The target is a bacterial zinc finger DksA/TraR C4-type domain-containing protein: MAAMDKNKLVHFTKKLLTEYERVQKELGYLQTDIAELEGTSLVTEYEEKSSIEEQKDYILNFLTHDAAELKEIQLALQKTLDGTYGICERCGQTIEEDRLEAVPTGRYCKKCEEELEKEQR

The starting binder is an antibody Fv: VH: QVQLQESGPGLVKPSETLSLTCTVSGGSIDFYSWSWIRQPPGKGLEWIGYIDYGERTNYNPSLKSRVTISVDTAKNQFSLNLNSVTAADTAVYYCARVPVWSDEDDDVGFIIYVWGQGTPVTVSS VL: DIVMTQSPLSLPVTPGEPASMSCRSSQSLLDSDGFNVLDWYLQKPGQSPQLLIYLGSLQASGVSDRFSGSGSGTNFTLKISRVEAEDVGVYYCMQSLHSTATFGPGTKVDIK

Numbering runs sequentially along each chain. The site is largely helical, spanning target Lys6 to Gln24 and Gln74 to Asp82, with loop residues Met1 and Gly83 at its edges. The heavy-chain CDR-H3 loop reaches target Lys6, Thr13 and Leu81, while the light chain meets Lys14, Leu17, Tyr20, Gln78 and Leu81. All structures and binding effects here come from computation, not measurement. Each mutant is built on the template, the best design so far.

When you put heavy-chain p.Phe31Trp and p.Pro99Asp and light-chain p.Ser57Trp into the binder, predicted affinity falls sharply. In the template, Phe31 rests on target Met1 and Ala2, Pro99 lies against target Leu81, and Ser57 grazes target Tyr20 and Gln24. The mutant cannot be placed reliably. A charge beside leucine may be costly, but these mutations cannot be separated.

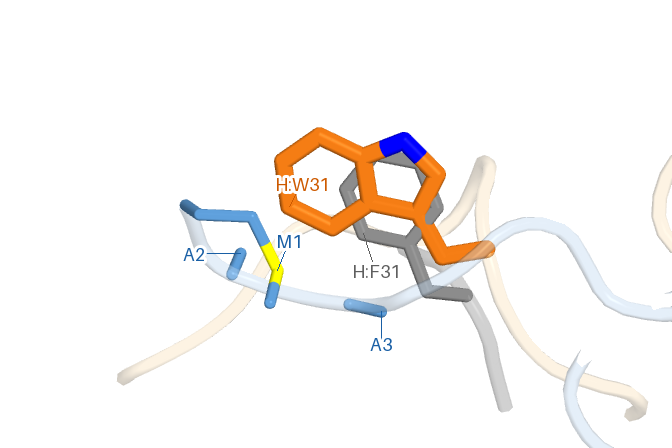
Heavy-chain p.Phe31Trp near target Met1, Ala2 and Ala3, with the old side chain gray, the new one orange and target residues blue. Here and below, any dashes link polar atoms that lie close in one sampled model; the text follows the consensus of the predictions, so the two can differ.

Applied to the template, heavy-chain p.Phe31Gly and p.Ser102Ala with light-chain p.Gln59Arg are roughly binding-neutral in the model. Gly31 gives up target Met1 and Ala2, Ala102 skims target Lys6 and Val10 as serine did, and Arg59 loses a faint touch on target Gln74. Heavy-chain Tyr113 gains contact with target Asp82. The ring at 31 seems dispensable, and the template stays.

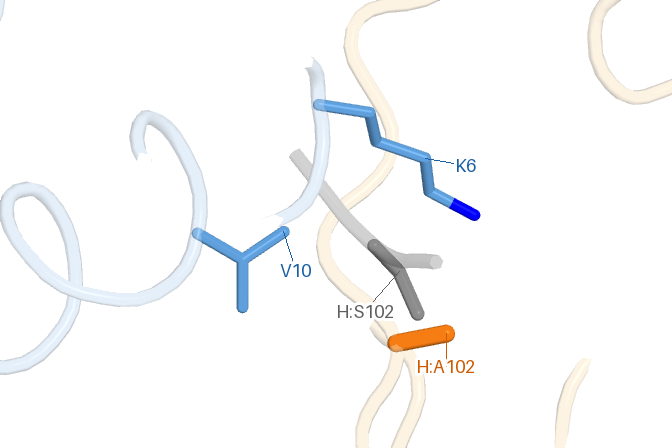
Heavy-chain p.Ser102Ala beside target Lys6 and Val10.

The mutant with heavy-chain p.Pro99Lys and p.Val100Ala is predicted to engage the target far less strongly than the template. Proline's contact with target Leu81 and valine's with target Lys6 give way to an uncertain pose. Either the added charge or the lost nonpolar surface could be responsible.

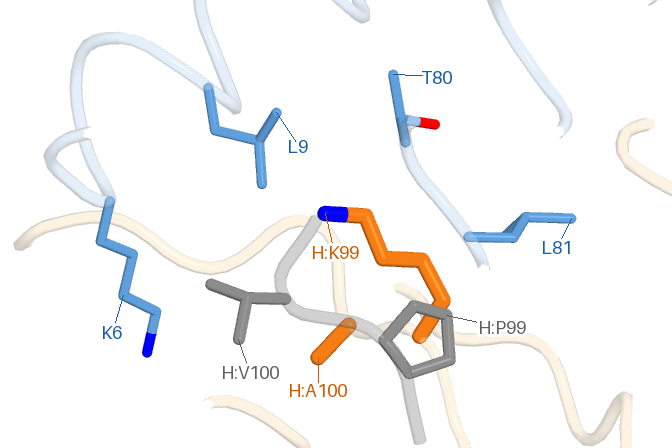
Heavy-chain p.Pro99Lys and p.Val100Ala with target Lys6, Leu9, Thr80 and Leu81.

If heavy-chain p.Pro99Val and light-chain p.Tyr54Asp and p.Leu58Met are applied, computed binding goes down steeply. Pro99 and the framework residue Tyr54 both cover target Leu81 in the template, and Leu58 meets target Tyr20. No dependable complex emerges, perhaps because two of the leucine's partners change at once.

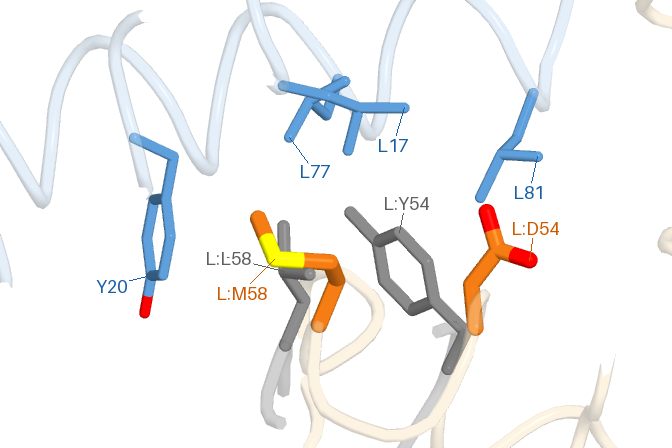
Light-chain p.Leu58Met and p.Tyr54Asp with target Leu17, Tyr20, Leu77 and Leu81.

When you put heavy-chain p.Asp103Leu into the binder, predicted affinity rises. The CDR-H3 aspartate sat against target Val10, yet leucine makes no lasting contact. Elsewhere, heavy-chain Tyr113 gains a hydrogen bond to target Asp82, and light-chain Leu58 reaches target Leu77. The benefit may come from removing a charge next to a nonpolar side chain. This mutant becomes the template.

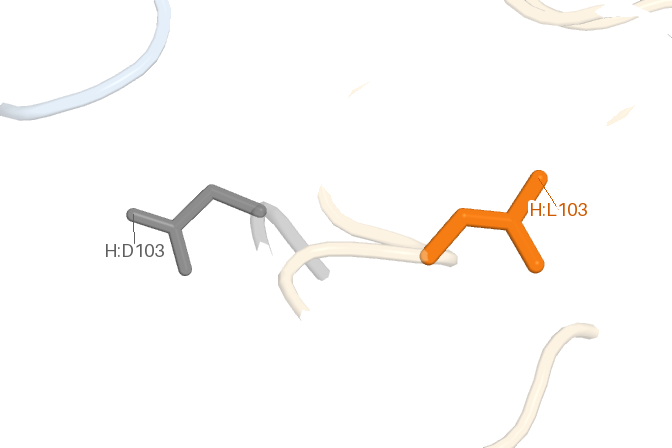
Heavy-chain p.Asp103Leu, with the old binder overlaid on the new pose and no target residue near enough to draw.

Applied together, heavy-chain p.Val100Leu and p.Tyr113Thr and light-chain p.Leu58Thr favor modelled binding. Leu100 keeps valine's contacts with target Lys6 and Leu9. Thr113 stays on target Leu81 but gives up hydrogen bonds to Gln78 and Asp82, while Thr58 keeps target Tyr20 and releases Leu77. Heavy-chain Arg97 now forms a salt bridge with target Asp82, possibly using room the tyrosine vacated, and light-chain Asp33 and Phe35 close on target Lys14. No single mutation can be credited, and all three carry forward.

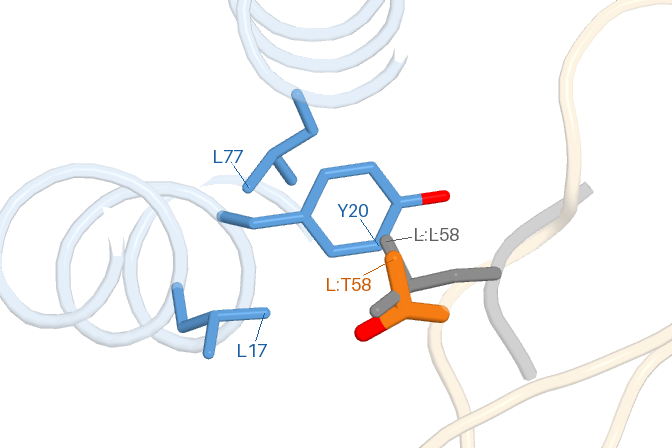
Light-chain p.Leu58Thr with target Leu17, Tyr20 and Leu77.

The mutant with heavy-chain p.Glu104Gln and light-chain p.Tyr54Gly and p.Ser57Glu is expected to bind much less strongly than the template. Glu104 had a salt bridge to target Lys6, Tyr54 covered target Leu81, and Ser57 hydrogen-bonded to target Gln24. With the charge, ring and hydroxyl all replaced, the model finds no trustworthy pose.

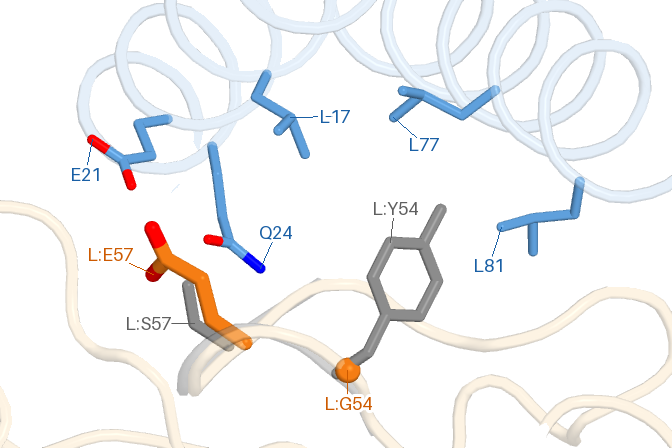
Light-chain p.Ser57Glu and p.Tyr54Gly, overlaid on the template's pose, with target Leu17, Glu21, Gln24, Leu77 and Leu81.

If heavy-chain p.Tyr32Phe is applied, predicted binding goes up. This CDR-H1 tyrosine hydrogen-bonded to the backbone of target Asp82, whereas phenylalanine lies against Asp82 and Gly83. Heavy-chain Glu104 also lets go of target Lys6. A buried hydroxyl must shed water, so a snug ring may be worth more here than the hydrogen bond. The template takes Phe32.

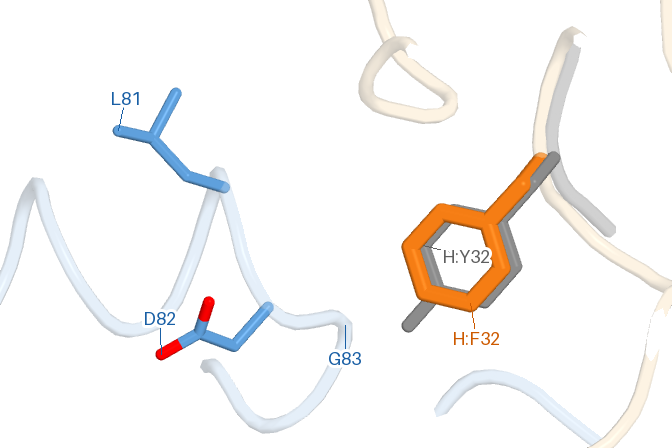
Heavy-chain p.Tyr32Phe with target Leu81, Asp82 and Gly83.

When you put heavy-chain p.Pro99Tyr into the binder, computed affinity falls a long way. Tyrosine keeps target Leu81 and adds packing and a hydrogen bond at Thr13, but the pose shifts. Heavy-chain Leu100 and Trp101 lose target Leu9, and Trp101 loses its bond to the backbone of target Thr80. The new contacts apparently cost the loop its fit.

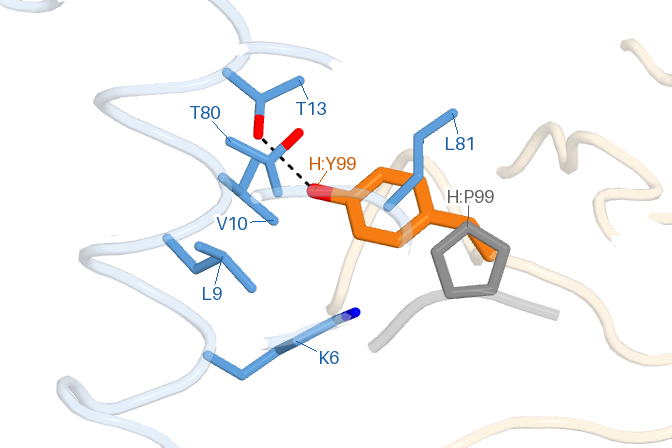
Heavy-chain p.Pro99Tyr with target Lys6, Leu9, Val10, Thr13, Thr80 and Leu81.

Applied alone, heavy-chain p.Pro99Arg strongly disfavors predicted binding. A long, charged side chain replaces the compact ring against target Leu81, and no convincing pose remains. Proline probably supplies both a close nonpolar fit and a backbone constraint that shapes CDR-H3.

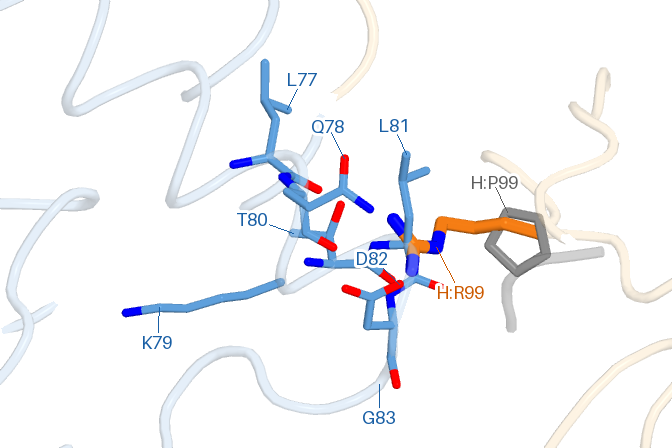
Heavy-chain p.Pro99Arg, overlaid on the template's pose, with target Leu77 through Gly83.

The light-chain p.Ser61Thr mutant is modelled to engage the target about as strongly as the template. Serine touches target Gln78 and makes a backbone hydrogen bond there. Threonine also bonds to Gln78 and spreads onto target Gln74 and Leu75, but the wider contact brings no clear gain, so serine stays.

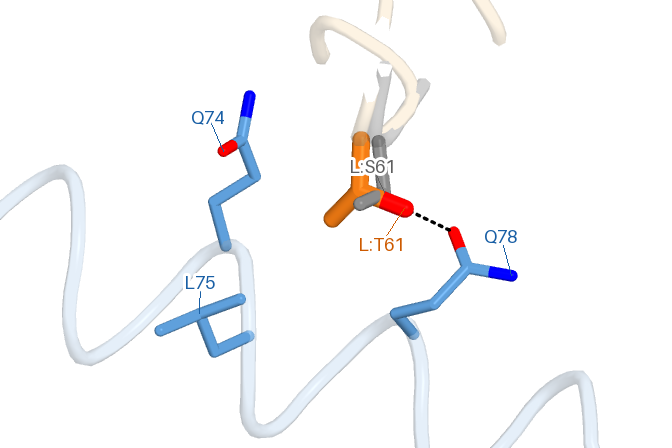
Light-chain p.Ser61Thr with target Gln74, Leu75 and Gln78.

If heavy-chain p.Phe31Tyr and p.Pro99Glu and light-chain p.Ser57Tyr are applied, expected binding drops sharply. The template's contacts at these positions are with target Met1, Leu81 and Gln24, respectively, and the mutant has no reliable placement. Losing Pro99 is a plausible cause, though not isolated here.

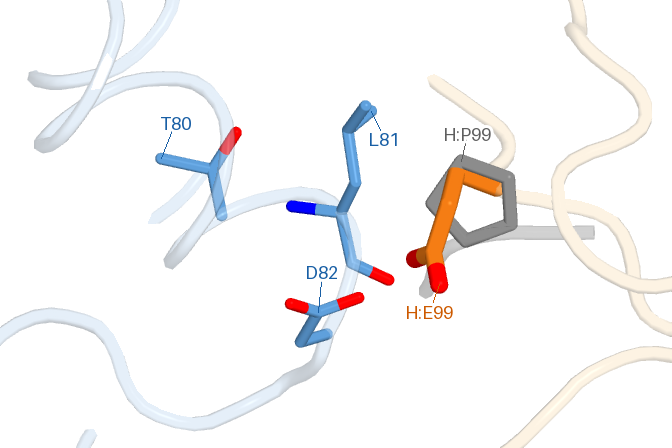
Heavy-chain p.Pro99Glu, overlaid on the template's pose, with target Thr80, Leu81 and Asp82.

When you put heavy-chain p.Val108Ala and light-chain p.Ala60Leu into the binder, predicted affinity rises. Ala108 loses valine's slight contact with target Lys14. Leu60, in CDR-L2, brushes target Gln74 and Gln78 as alanine did, and now Leu81 too. Light-chain Ser61 gains target Gln74 but loses its backbone bond to Gln78. These small changes do not clearly explain the gain, and both mutations enter the template.

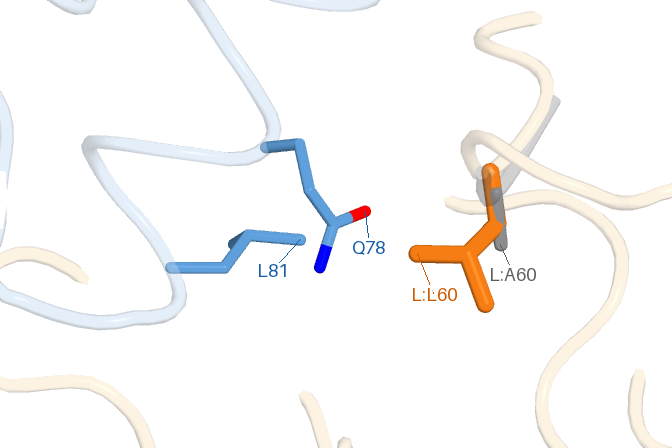
Light-chain p.Ala60Leu with target Gln78 and Leu81.

Applied to the template, light-chain p.Asp33Glu is essentially binding-neutral in the prediction. Both acids lie against target Lys14 and form a salt bridge with it, so the flexible lysine seems to accommodate either length. This CDR-L1 position remains aspartate.

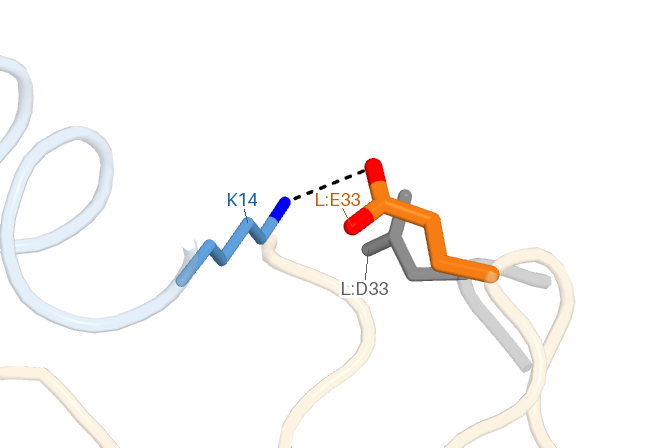
Light-chain p.Asp33Glu with target Lys14.

The mutant with heavy-chain p.Thr113Asp and light-chain p.Tyr54Asn is predicted to bind far less strongly than the template. Both original residues press on target Leu81. Asp113 now only grazes it, and Asn54 leaves it for a faint touch on target Leu17. Heavy-chain Ile111 gains contact with Leu81, while heavy-chain Phe32 loses target Asp82. Small polar replacements probably cover the leucine poorly.

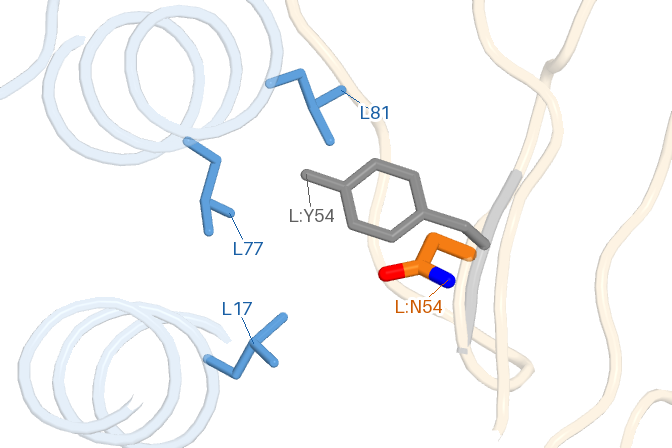
Light-chain p.Tyr54Asn with target Leu17, Leu77 and Leu81.

If light-chain p.Leu60Met is applied, computed binding stays about flat. Methionine trades light touches on target Gln74, Gln78 and Leu81 for firmer contact with Leu81 alone. Either nonpolar side chain appears adequate, and leucine is kept.

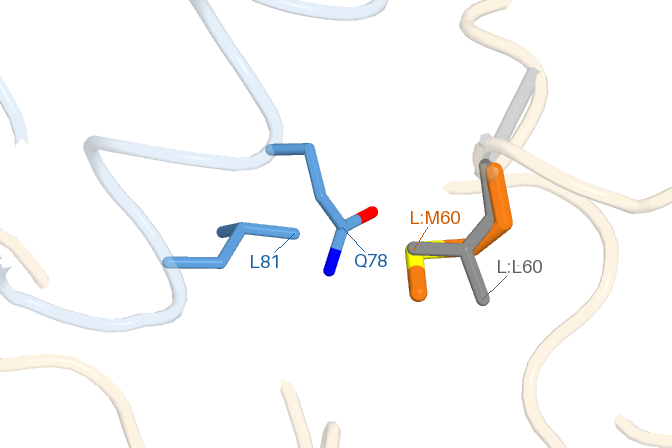
Light-chain p.Leu60Met with target Gln78 and Leu81.

When you put heavy-chain p.Phe31Met and light-chain p.Ser61Asn into the binder, predicted affinity roughly holds. Position 31 swaps a glancing contact with target Met1 for one with Ala3. Asn61 keeps target Gln74 and Gln78 and adds a hydrogen bond to Lys71, while heavy-chain Trp101 gains target Val10. Both mutated positions seem tolerant, and the template is unchanged.

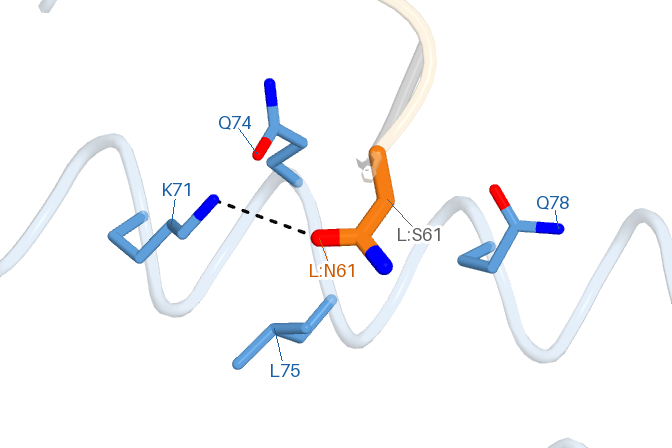
Light-chain p.Ser61Asn with target Lys71, Gln74, Leu75 and Gln78.

The best design carries heavy-chain p.Tyr32Phe, p.Val100Leu, p.Asp103Leu, p.Val108Ala and p.Tyr113Thr, with light-chain p.Leu58Thr and p.Ala60Leu. It has a confidently modelled interface and is predicted to bind far better than the start: VH: QVQLQESGPGLVKPSETLSLTCTVSGGSIDFFSWSWIRQPPGKGLEWIGYIDYGERTNYNPSLKSRVTISVDTAKNQFSLNLNSVTAADTAVYYCARVPLWSLEDDDAGFIITVWGQGTPVTVSS VL: DIVMTQSPLSLPVTPGEPASMSCRSSQSLLDSDGFNVLDWYLQKPGQSPQLLIYLGSTQLSGVSDRFSGSGSGTNFTLKISRVEAEDVGVYYCMQSLHSTATFGPGTKVDIK

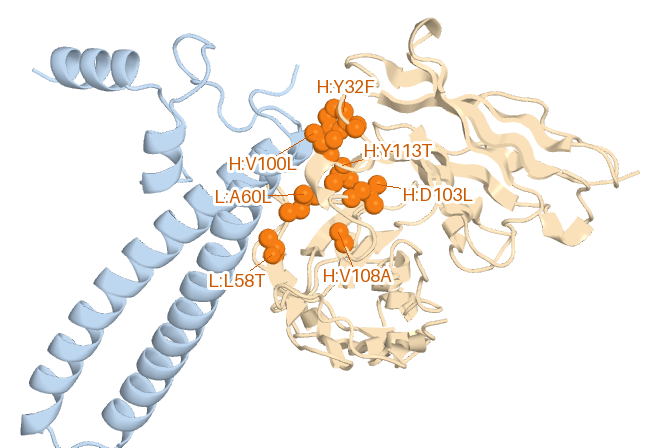
The whole final complex, with the target pale blue, the binder pale orange and side chains that differ from the start as orange spheres.

The predictions favor close, uncharged cover for target Leu81, supplied by heavy-chain Pro99, Trp101 and Thr113 and light-chain Tyr54. Nonpolar side chains also serve target Leu9, through heavy-chain Leu100 and Trp101, and target Leu17, through light-chain Phe35 and Leu55. Around this core, the favored design pairs target Lys14 with acids at light-chain 33 and heavy-chain 104, and target Asp82 with heavy-chain Arg97 and the plain ring of Phe32. Light-chain Ser57 offers hydrogen bonds to target Gln24. Leucine is preferred over aspartate at heavy-chain 103, while heavy-chain 31 and light-chain 61 allow some variety.

Above all, the predictions argue against replacing heavy-chain Pro99. They also caution against losing the ring of light-chain Tyr54, although it was only changed alongside other residues, and against chasing extra contacts that displace CDR-H3.